# Fitting a nanobody to an aromatic face of a HEPN protein

How does a binder cover a surface made of rings without neglecting the polar groups among them? That is the problem posed by this HEPN domain-containing protein from Leptospirillum. Its helices present tyrosines, a phenylalanine and a tryptophan, mixed with histidines and bordered by positive charges.

The target sequence, possibly one domain of the protein: MPNSTDHLRYAEKHESFSNYLITQNIYLGWAITGLFYAAIHYIEAFLATVNIHSSQHRTRDSIIAENENLREVFLDFQELKNDSTQARYYGSEFTSDIVQERLENLQSLKSHILSLTK

The starting nanobody: QVQLVESGGGLVQAGGSLRLSCAASGYTDSIFFMGWFRQAPGKEREGVAAMILLEDAPLYADSVKGRFTISRDKGKNTVYLQMDSLKPEDTATYYCAAILVDEAGGFTDQWGQGTQVTVSS

In silico complex, binder last:
Amino acid sequence: MPNSTDHLRYAEKHESFSNYLITQNIYLGWAITGLFYAAIHYIEAFLATVNIHSSQHRTRDSIIAENENLREVFLDFQELKNDSTQARYYGSEFTSDIVQERLENLQSLKSHILSLTK
Amino acid sequence: QVQLVESGGGLVQAGGSLRLSCAASGYTDSIFFMGWFRQAPGKEREGVAAMILLEDAPLYADSVKGRFTISRDKGKNTVYLQMDSLKPEDTATYYCAAILVDEAGGFTDQWGQGTQVTVSS
Repeated sequence: MPNSTDHLRYAEKHESFSNYLITQNIYLGWAITGLFYAAIHYIEAFLATVNIHSSQHRTRDSIIAENENLREVFLDFQELKNDSTQARYYGSEFTSDIVQERLENLQSLKSHILSLTK
Repeated sequence: QVQLVESGGGLVQAGGSLRLSCAASGYTDSIFFMGWFRQAPGKEREGVAAMILLEDAPLYADSVKGRFTISRDKGKNTVYLQMDSLKPEDTATYYCAAILVDEAGGFTDQWGQGTQVTVSS
């Protein structure tokens, strides 16, 4: 099972992957999907420090919404999740402006998470 | 240091199916992403389908969703592209590509030599 340090490393890999795709100015839906996976791993890095795990009975969304340390990033997380779902399943084209907004969502979430895990 | 070899291309009638394979060899532990890109004569190369290997997460271009399926054999460092309901506009050279992460965290890409897919009316 990945520990907090593993999750931070995975988050950084996904973030760097998405930035690479963005610099190519193609595959923007794929870049947004990478940003979403980065956000997941930032969240899981914090959850690992407090030994919280999602399950069929307690989803990641509900954990984020209910946790006093995480609820602040719930909207950022949901925007990334929704656009990742659109990119993977519903055939949406994304503009560079939308991708920039999702980058800002990730950076806000990342900054908050890093403040919690120090 | 990673080599990619594509196979499975050919000539098929519209509505038909083909299955492409891409086998990776060499320092395959560095592979973060594997996928398929295509290029028709006179057109820019475009992404078709790919997988983020850490997540087992498939990614698709809008033009192929519902018709193409990417999968992998985790034990063999091989990705497959099942192409169903093929259309003449799918005609292109299909390239396997991988994005590698090095020990310093930098990304590089590797490309196969390509396999021709021709879909006739």

Numbering runs sequentially along each chain and follows no antibody scheme. All structures and binding outcomes here are computer predictions, not measurements. Each mutant is built from the template, the best design so far, and compared with it.

## The aromatic face and its histidines

The first mutant combines F33->I in CDR1 with L54->I, E55->P and L59->I in CDR2. The binder's F33 rests on the target's F17 and W30, L54 on Y10, and L59 on W30 and T33, while E55 hydrogen-bonds to H14 and H41. The predicted effect is strongly negative. No reliable pose emerges, though proline certainly cannot make glutamate's side-chain hydrogen bonds.

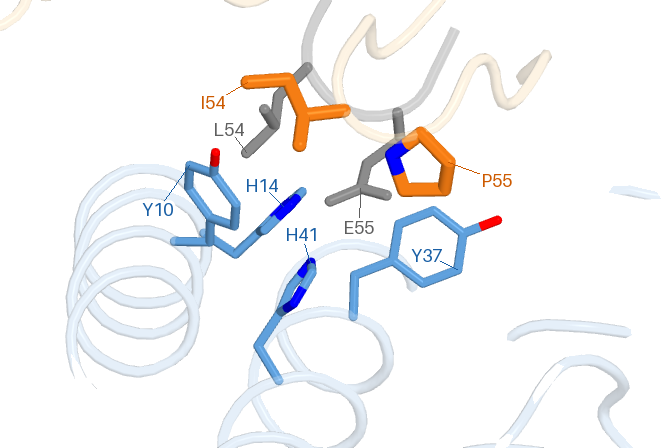
E55->P and L54->I beside the target's Y10, H14, Y37 and H41, with old side chains gray, new ones orange and target residues blue. Each close-up shows one of several predicted models, with close polar atoms joined by dashes; the text follows the consensus of the predictions, so the two can differ.

Next come F32->I, A57->F and F107->Y, one in each CDR. The binder's F32 spans the target's K13, H14 and F17, A57 touches Y37, and F107 lies against S16 and F17. This mutant ranks far lower. Its placement is too uncertain to show which substitution matters.

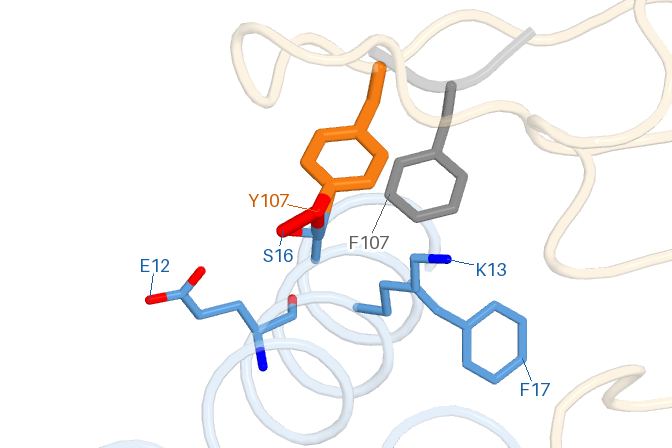
F107->Y near the target's K13, S16 and F17.

F33->I, I52->T, E55->N and I99->N alter the histidine-binding glutamate and the binder's F33, I52 and I99, which all touch the target's F17. Together they are predicted to weaken binding greatly. There is no trustworthy pose, but surrounding a phenyl ring with smaller or more polar groups may sacrifice hydrophobic burial.

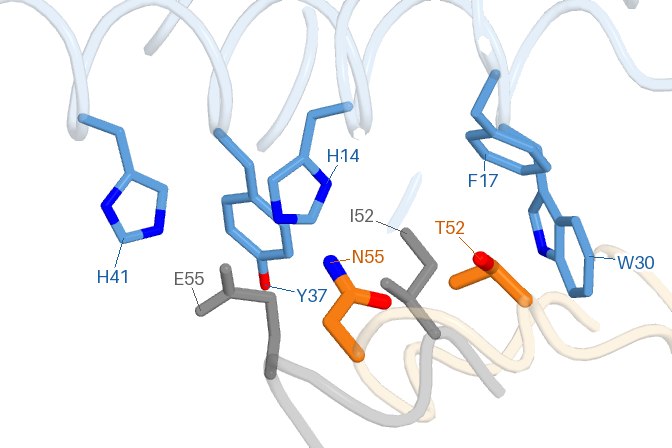
E55->N and I52->T among the target's H14, F17, Y37 and H41.

Within CDR2, I52->A shrinks a side chain that meets the target's F17, and L54->F enlarges one that meets Y10. The pair is expected to hurt badly. With the docking unresolved, a cavity at 52 and crowding at 54 are only guesses.

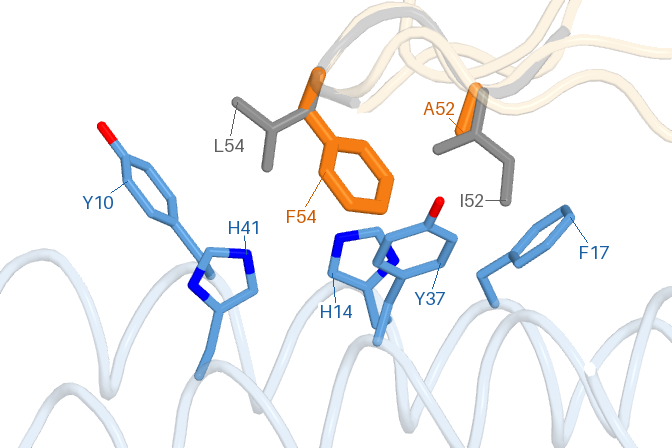
L54->F and I52->A, laid onto the earlier design's pose, near the target's Y10, H14 and F17.

## CDR3 and the helix from R9 to Y20

Another mutant joins L54->I and A57->V with F107->V and D109->E in CDR3. Beforehand, these binder positions contact the target's Y10, Y37, S16 with F17, and Y20, respectively. It ranks far higher and becomes the template.

I54 now also reaches the target's H14, V57 adds R88, and V107 trades F17 for Y20. E109 keeps the hydrogen bond to Y20 and lies against that residue too. The binder's unchanged V101 gains a backbone hydrogen bond to K13, and its E103 forms a salt bridge with R9. A smaller residue at 107 may let CDR3 settle along the helix, although no substitution can take the credit alone.

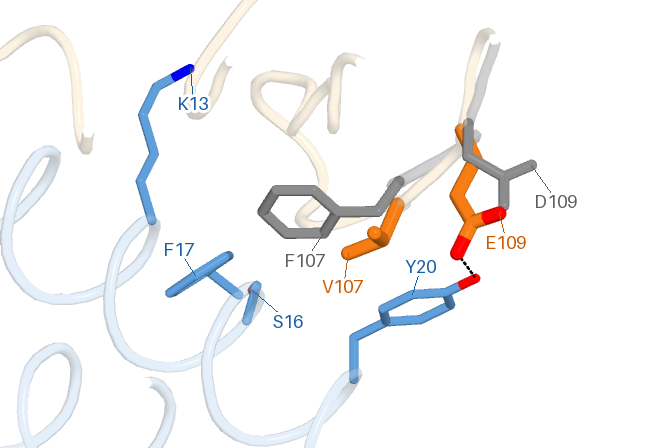
F107->V and D109->E beside the target's S16, F17 and Y20.

On this template, F32->L and F33->H replace the CDR1 rings that cover the target's K13, H14, F17 and W30. The predicted effect is negative and large. L32 keeps the same partners, but H33 holds only F17, and the binder's I52 slips off that ring. Leucine may fill the space less well, or histidine may be too polar here.

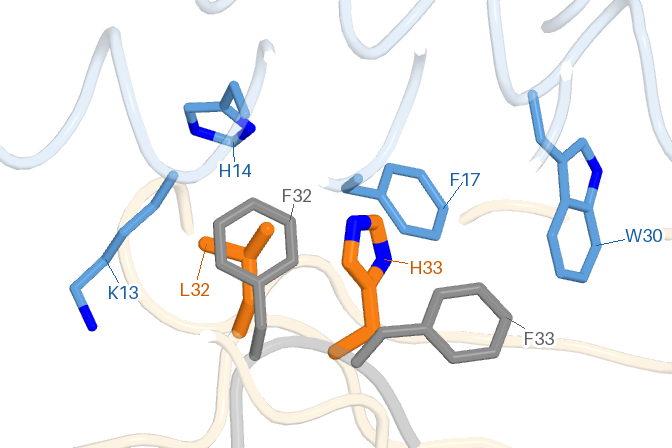
F32->L and F33->H facing the target's K13, H14, F17 and W30.

I52->D puts a charge where the binder touches the target's F17, and V101->F enlarges the residue that holds K13. Predicted binding weakens sharply. D52 hydrogen-bonds to the target's H14, while the binder's E55 loses its own bond to that histidine. F101 touches K13 and S16 without the backbone bond, and the binder's E103 loses its salt bridges to R9 and K13. The new contacts seem to displace more useful ones.

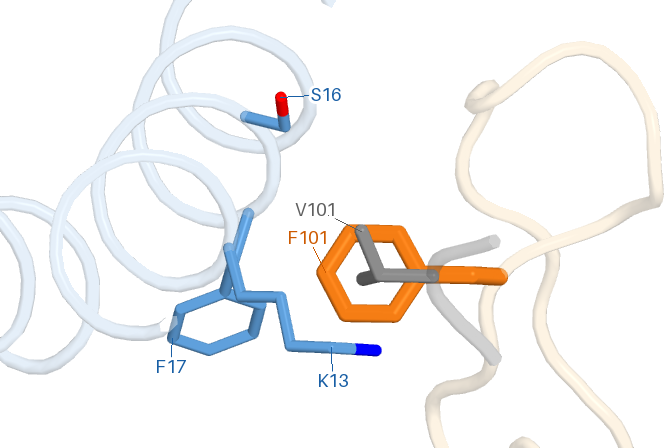
V101->F near the target's K13, S16 and F17.

## Where CDR1 and CDR2 meet H14

S30->D changes a CDR1 residue with no steady contact, and I54->M changes one that sits against the target's Y10 and H14. The mutant ranks higher, so both carry forward. M54 keeps the same partners, and D30 only grazes the target's K13. Attraction between acid and lysine could contribute, but the contacts explain little.

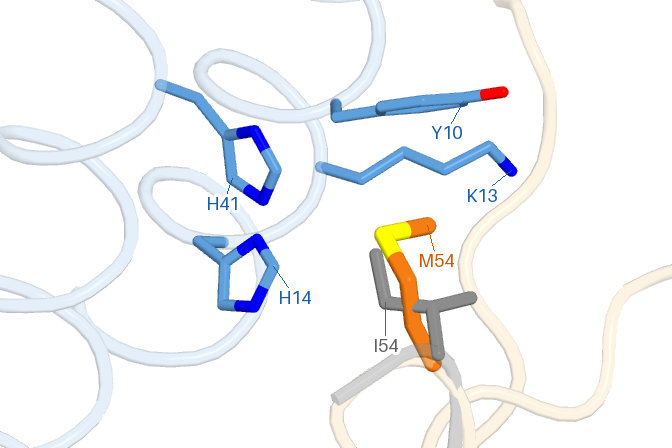
I54->M beside the target's Y10, K13, H14 and H41.

F32->W offers a larger ring to the target's K13, H14 and F17, while I52->P alters another partner of F17. This is expected to hurt considerably. W32 adds a contact with the target's Y10 and a hydrogen bond to H14, but P52 has no lasting partner and the binder's M54 leaves H14. The extra reach apparently cannot offset the disturbance in CDR2.

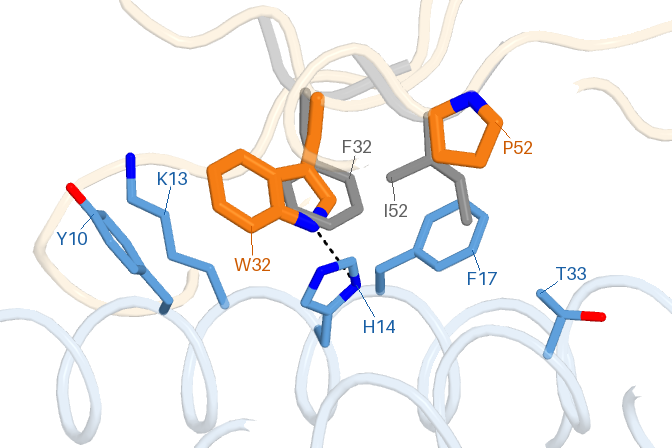
F32->W and I52->P around the target's Y10, K13, H14 and F17.

The next set is F33->V, M54->I and E55->D. The binder's F33 touches the target's F17 and W30, M54 touches Y10 and H14, and E55 bonds to H14 and H41. The predicted effect is positive, and this becomes the template.

V33 keeps only F17, and I54 retains its partners. D55 preserves both histidine bonds and sits against the target's Y37 and H41. The binder's I52 now reaches H14, and the backbone of its Y60 bonds to W30. Shorter side chains may allow a closer fit, though their separate effects are unknown.

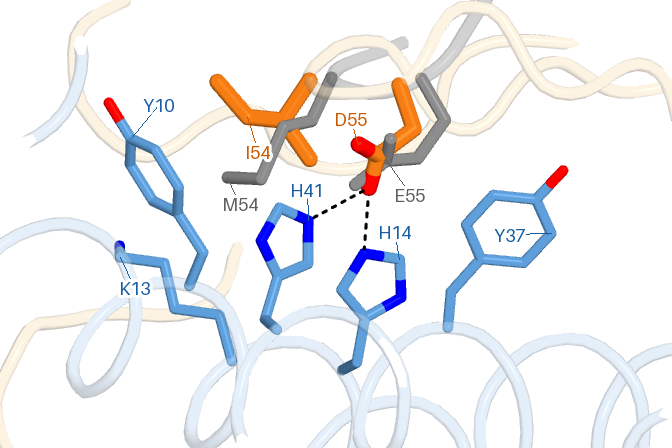
E55->D and M54->I near the target's Y10, H14, Y37 and H41.

D55->N removes the charge facing the target's H14 and H41, and V57->A trims a contact with Y37. The pair is predicted to weaken binding. N55 still bonds to both histidines and A57 still touches Y37, but the binder's I54 loses H14. A neutral amide may be a poorer histidine partner than a carboxylate, or alanine may cover too little of the tyrosine.

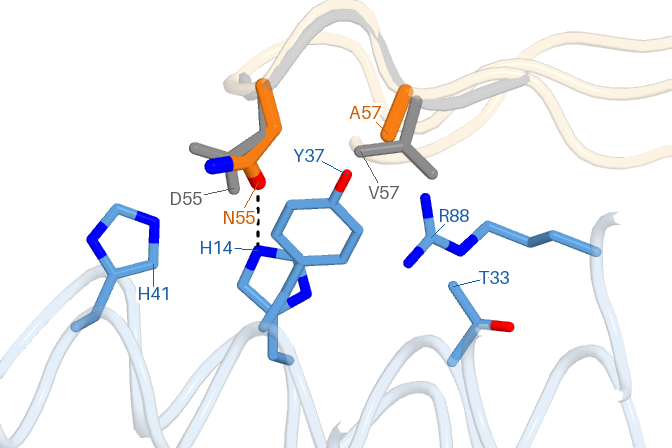
D55->N and V57->A beside the target's H14, Y37 and H41.

## The W30 patch and the neighboring helix

F32->I and L59->F come with G105->P in CDR3. In the template, F32 covers the target's K13, H14 and F17, L59 rests on W30 and T33, and G105 just brushes S16. The result ranks much lower. I32 loses H14, and P105 makes no steady contact. F59 keeps leucine's partners, yet the binder's framework residues Y60 and K65 lose hydrogen bonds to the target's W30 and A87, perhaps because the ring nudges them away.

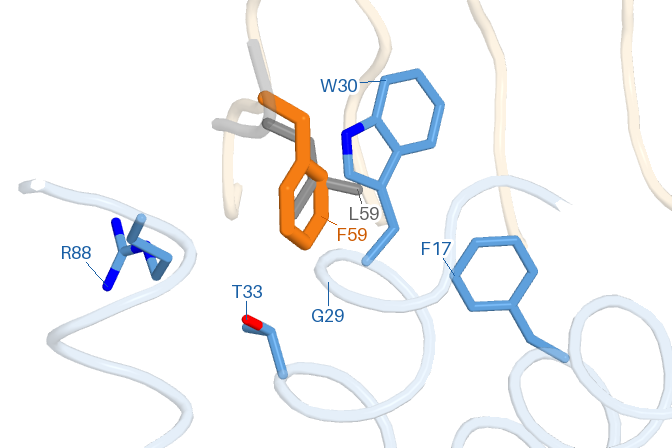
L59->F near the target's F17, W30, T33 and R88.

F32->N and L59->T make those same CDR1 and CDR2 contacts polar, while V107->M and E109->M change the binder's partners for the target's S16 and Y20. A large loss of binding is predicted. N32 merely skims K13, M107 keeps only Y20, and M109 has no stable partner. T59 hydrogen-bonds to the target's W30 as the binder's Y60 stops doing so. That swap probably cannot repay the lost packing and the missing bond to Y20.

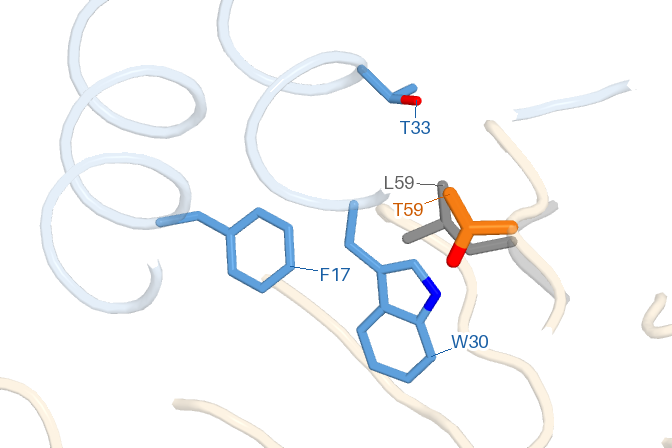
L59->T beside the target's F17, W30 and T33.

## Around K13 and the charged edge

The following mutant carries F32->L, I54->K, V57->L and V101->A. The binder's F32 and V101 both touch the target's K13, I54 meets Y10 and H14, and V57 meets Y37. Its predicted effect is heavily negative. L57 stays on Y37, but L32 retains only K13 and A101 loses hold. K54 lies close to the target's K13, where like charges should repel, and the binder's E103 loses its salt bridge to R9.

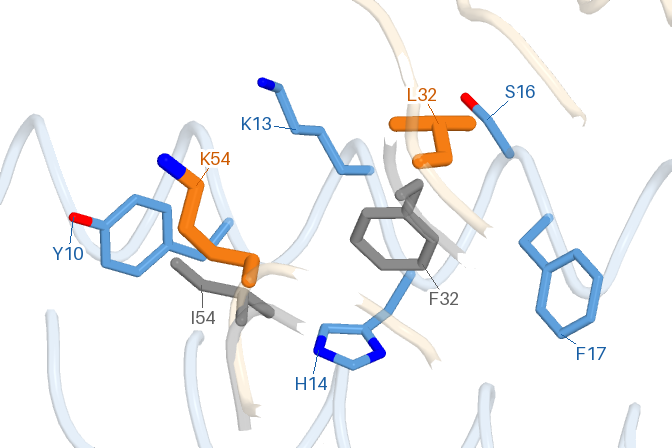
F32->L and I54->K around the target's Y10, K13, H14 and F17.

D30->S and I54->S accompany V107->F and E109->P. The outgoing D30 lightly touches the target's K13, I54 covers Y10 and H14, V107 meets S16 and Y20, and E109 bonds to Y20. This combination ranks far lower. S54 hydrogen-bonds to H14, but S30 and P109 lack steady contacts. F107 reaches the target's F17 as the binder's I99 leaves it, and V101 loses its backbone bond to K13, suggesting a less well seated CDR3.

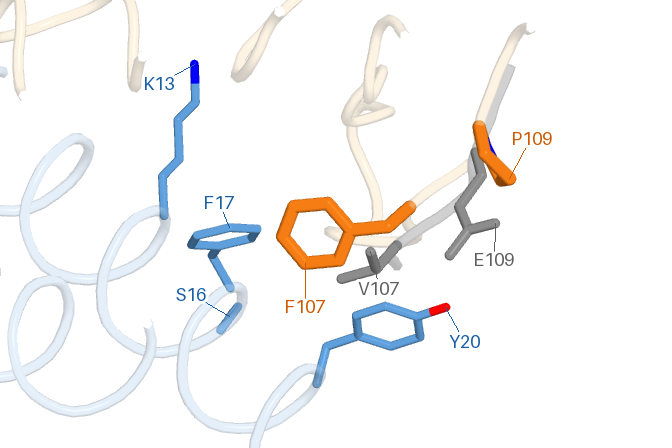
V107->F and E109->P beside the target's S16, F17 and Y20.

I52->Q and D55->E alter the binder's contacts around the target's H14, F17 and H41. With them, V101->R and E103->Y replace the residues that hold K13 and R9. Binding is predicted to weaken greatly, and the pose shifts. E55 keeps the histidine bonds, but Q52 leaves F17 for W30 while bonding to H14. R101 moves to Y20, and Y103 finds no steady partner. Removing an acid and adding a base likely suits this positive edge poorly.

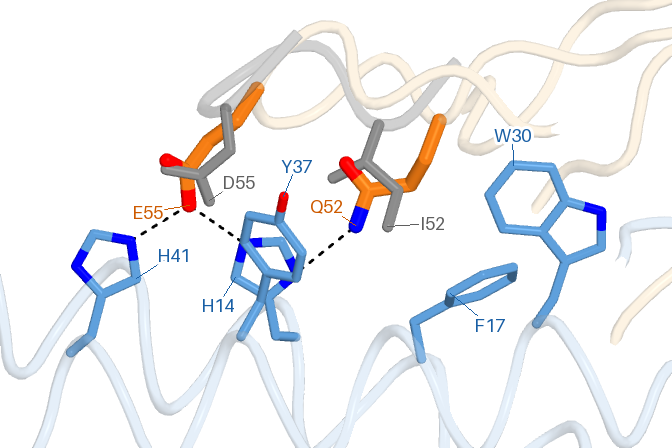
D55->E and I52->Q among the target's H14, F17, W30 and H41.

In CDR3, E103->I removes the acid paired with the target's R9 and K13, and V107->F enlarges the contact with S16 and Y20. These substitutions are expected to hurt. I103 only grazes R9. F107 again takes up F17 while the binder's I99 loses it, so the ring may simply displace a neighbor while the salt bridges go unreplaced.

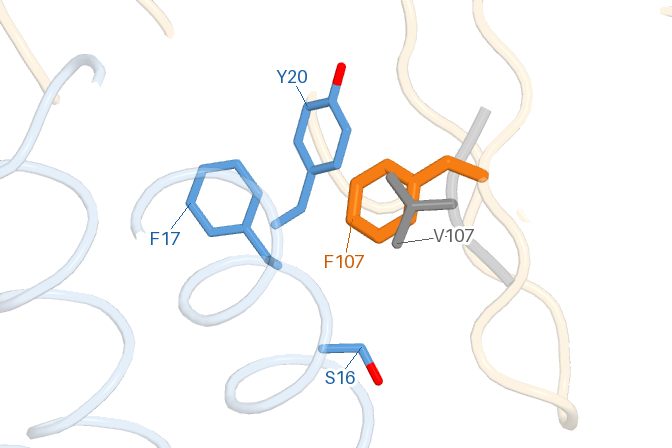
V107->F against the target's S16, F17 and Y20.

F32->Y, D55->Y, G105->N and V107->P touch all three CDRs. The old residues contact the target's K13, H14 and F17 from position 32, the histidines and Y37 from 55, S16 faintly from 105, and S16 and Y20 from 107. The mutant ranks far lower and has no dependable pose. Tyrosine may be too bulky for the aspartate's place, but the cause remains open.

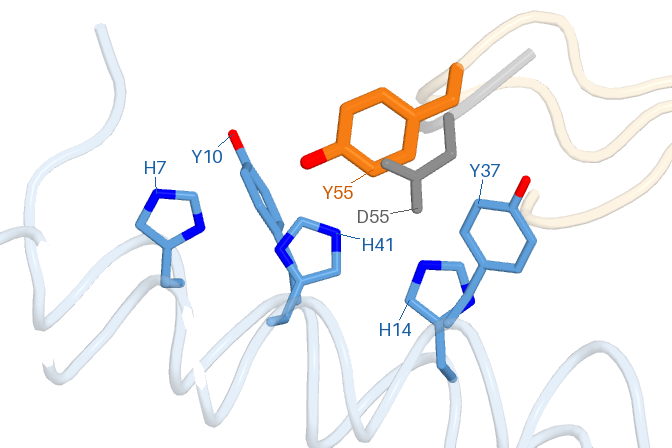
D55->Y near the target's Y10, H14, Y37 and H41.

## The interface as a whole

The best design is the template that acquired F33->V, M54->I and E55->D. It ranks far higher than the start, with a confidently predicted interface. Its net substitutions are S30->D, F33->V, L54->I, E55->D, A57->V, F107->V and D109->E.

Its sequence: QVQLVESGGGLVQAGGSLRLSCAASGYTDDIFVMGWFRQAPGKEREGVAAMILIDDVPLYADSVKGRFTISRDKGKNTVYLQMDSLKPEDTATYYCAAILVDEAGGVTEQWGQGTQVTVSS

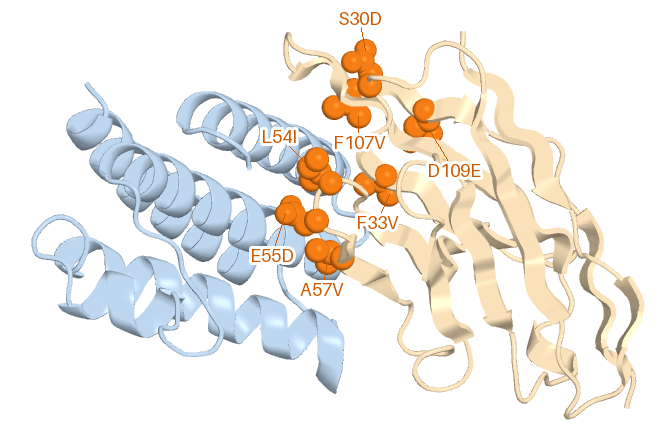
The final complex, with the target pale blue, the binder pale orange and side chains that differ from the start as orange spheres.

Because substitutions always come in groups, the preferences at single positions are inferences. The predictions favor hydrophobic cover for the target's F17, supplied by the binder's F32, V33, I52 and I99. Every mutant that replaces F32, I52 or L59, which rests on the target's W30 and T33, ranks far lower. Moderate aliphatic side chains suit binder position 54 against Y10 and H14, 57 against Y37, and 107 against S16 and Y20.

Around that core, the predictions favor acids: the binder's D55 for the target's H14 and H41, E103 for R9 and K13, and E109 for Y20. They also favor keeping the backbone hydrogen bonds from the binder's V101 to K13 and from its Y60 to W30. They disfavor positive charge near the target's K13, prolines at contacting loop positions, extra bulk in CDR3, and new hydrogen bonds bought at the cost of hydrophobic packing.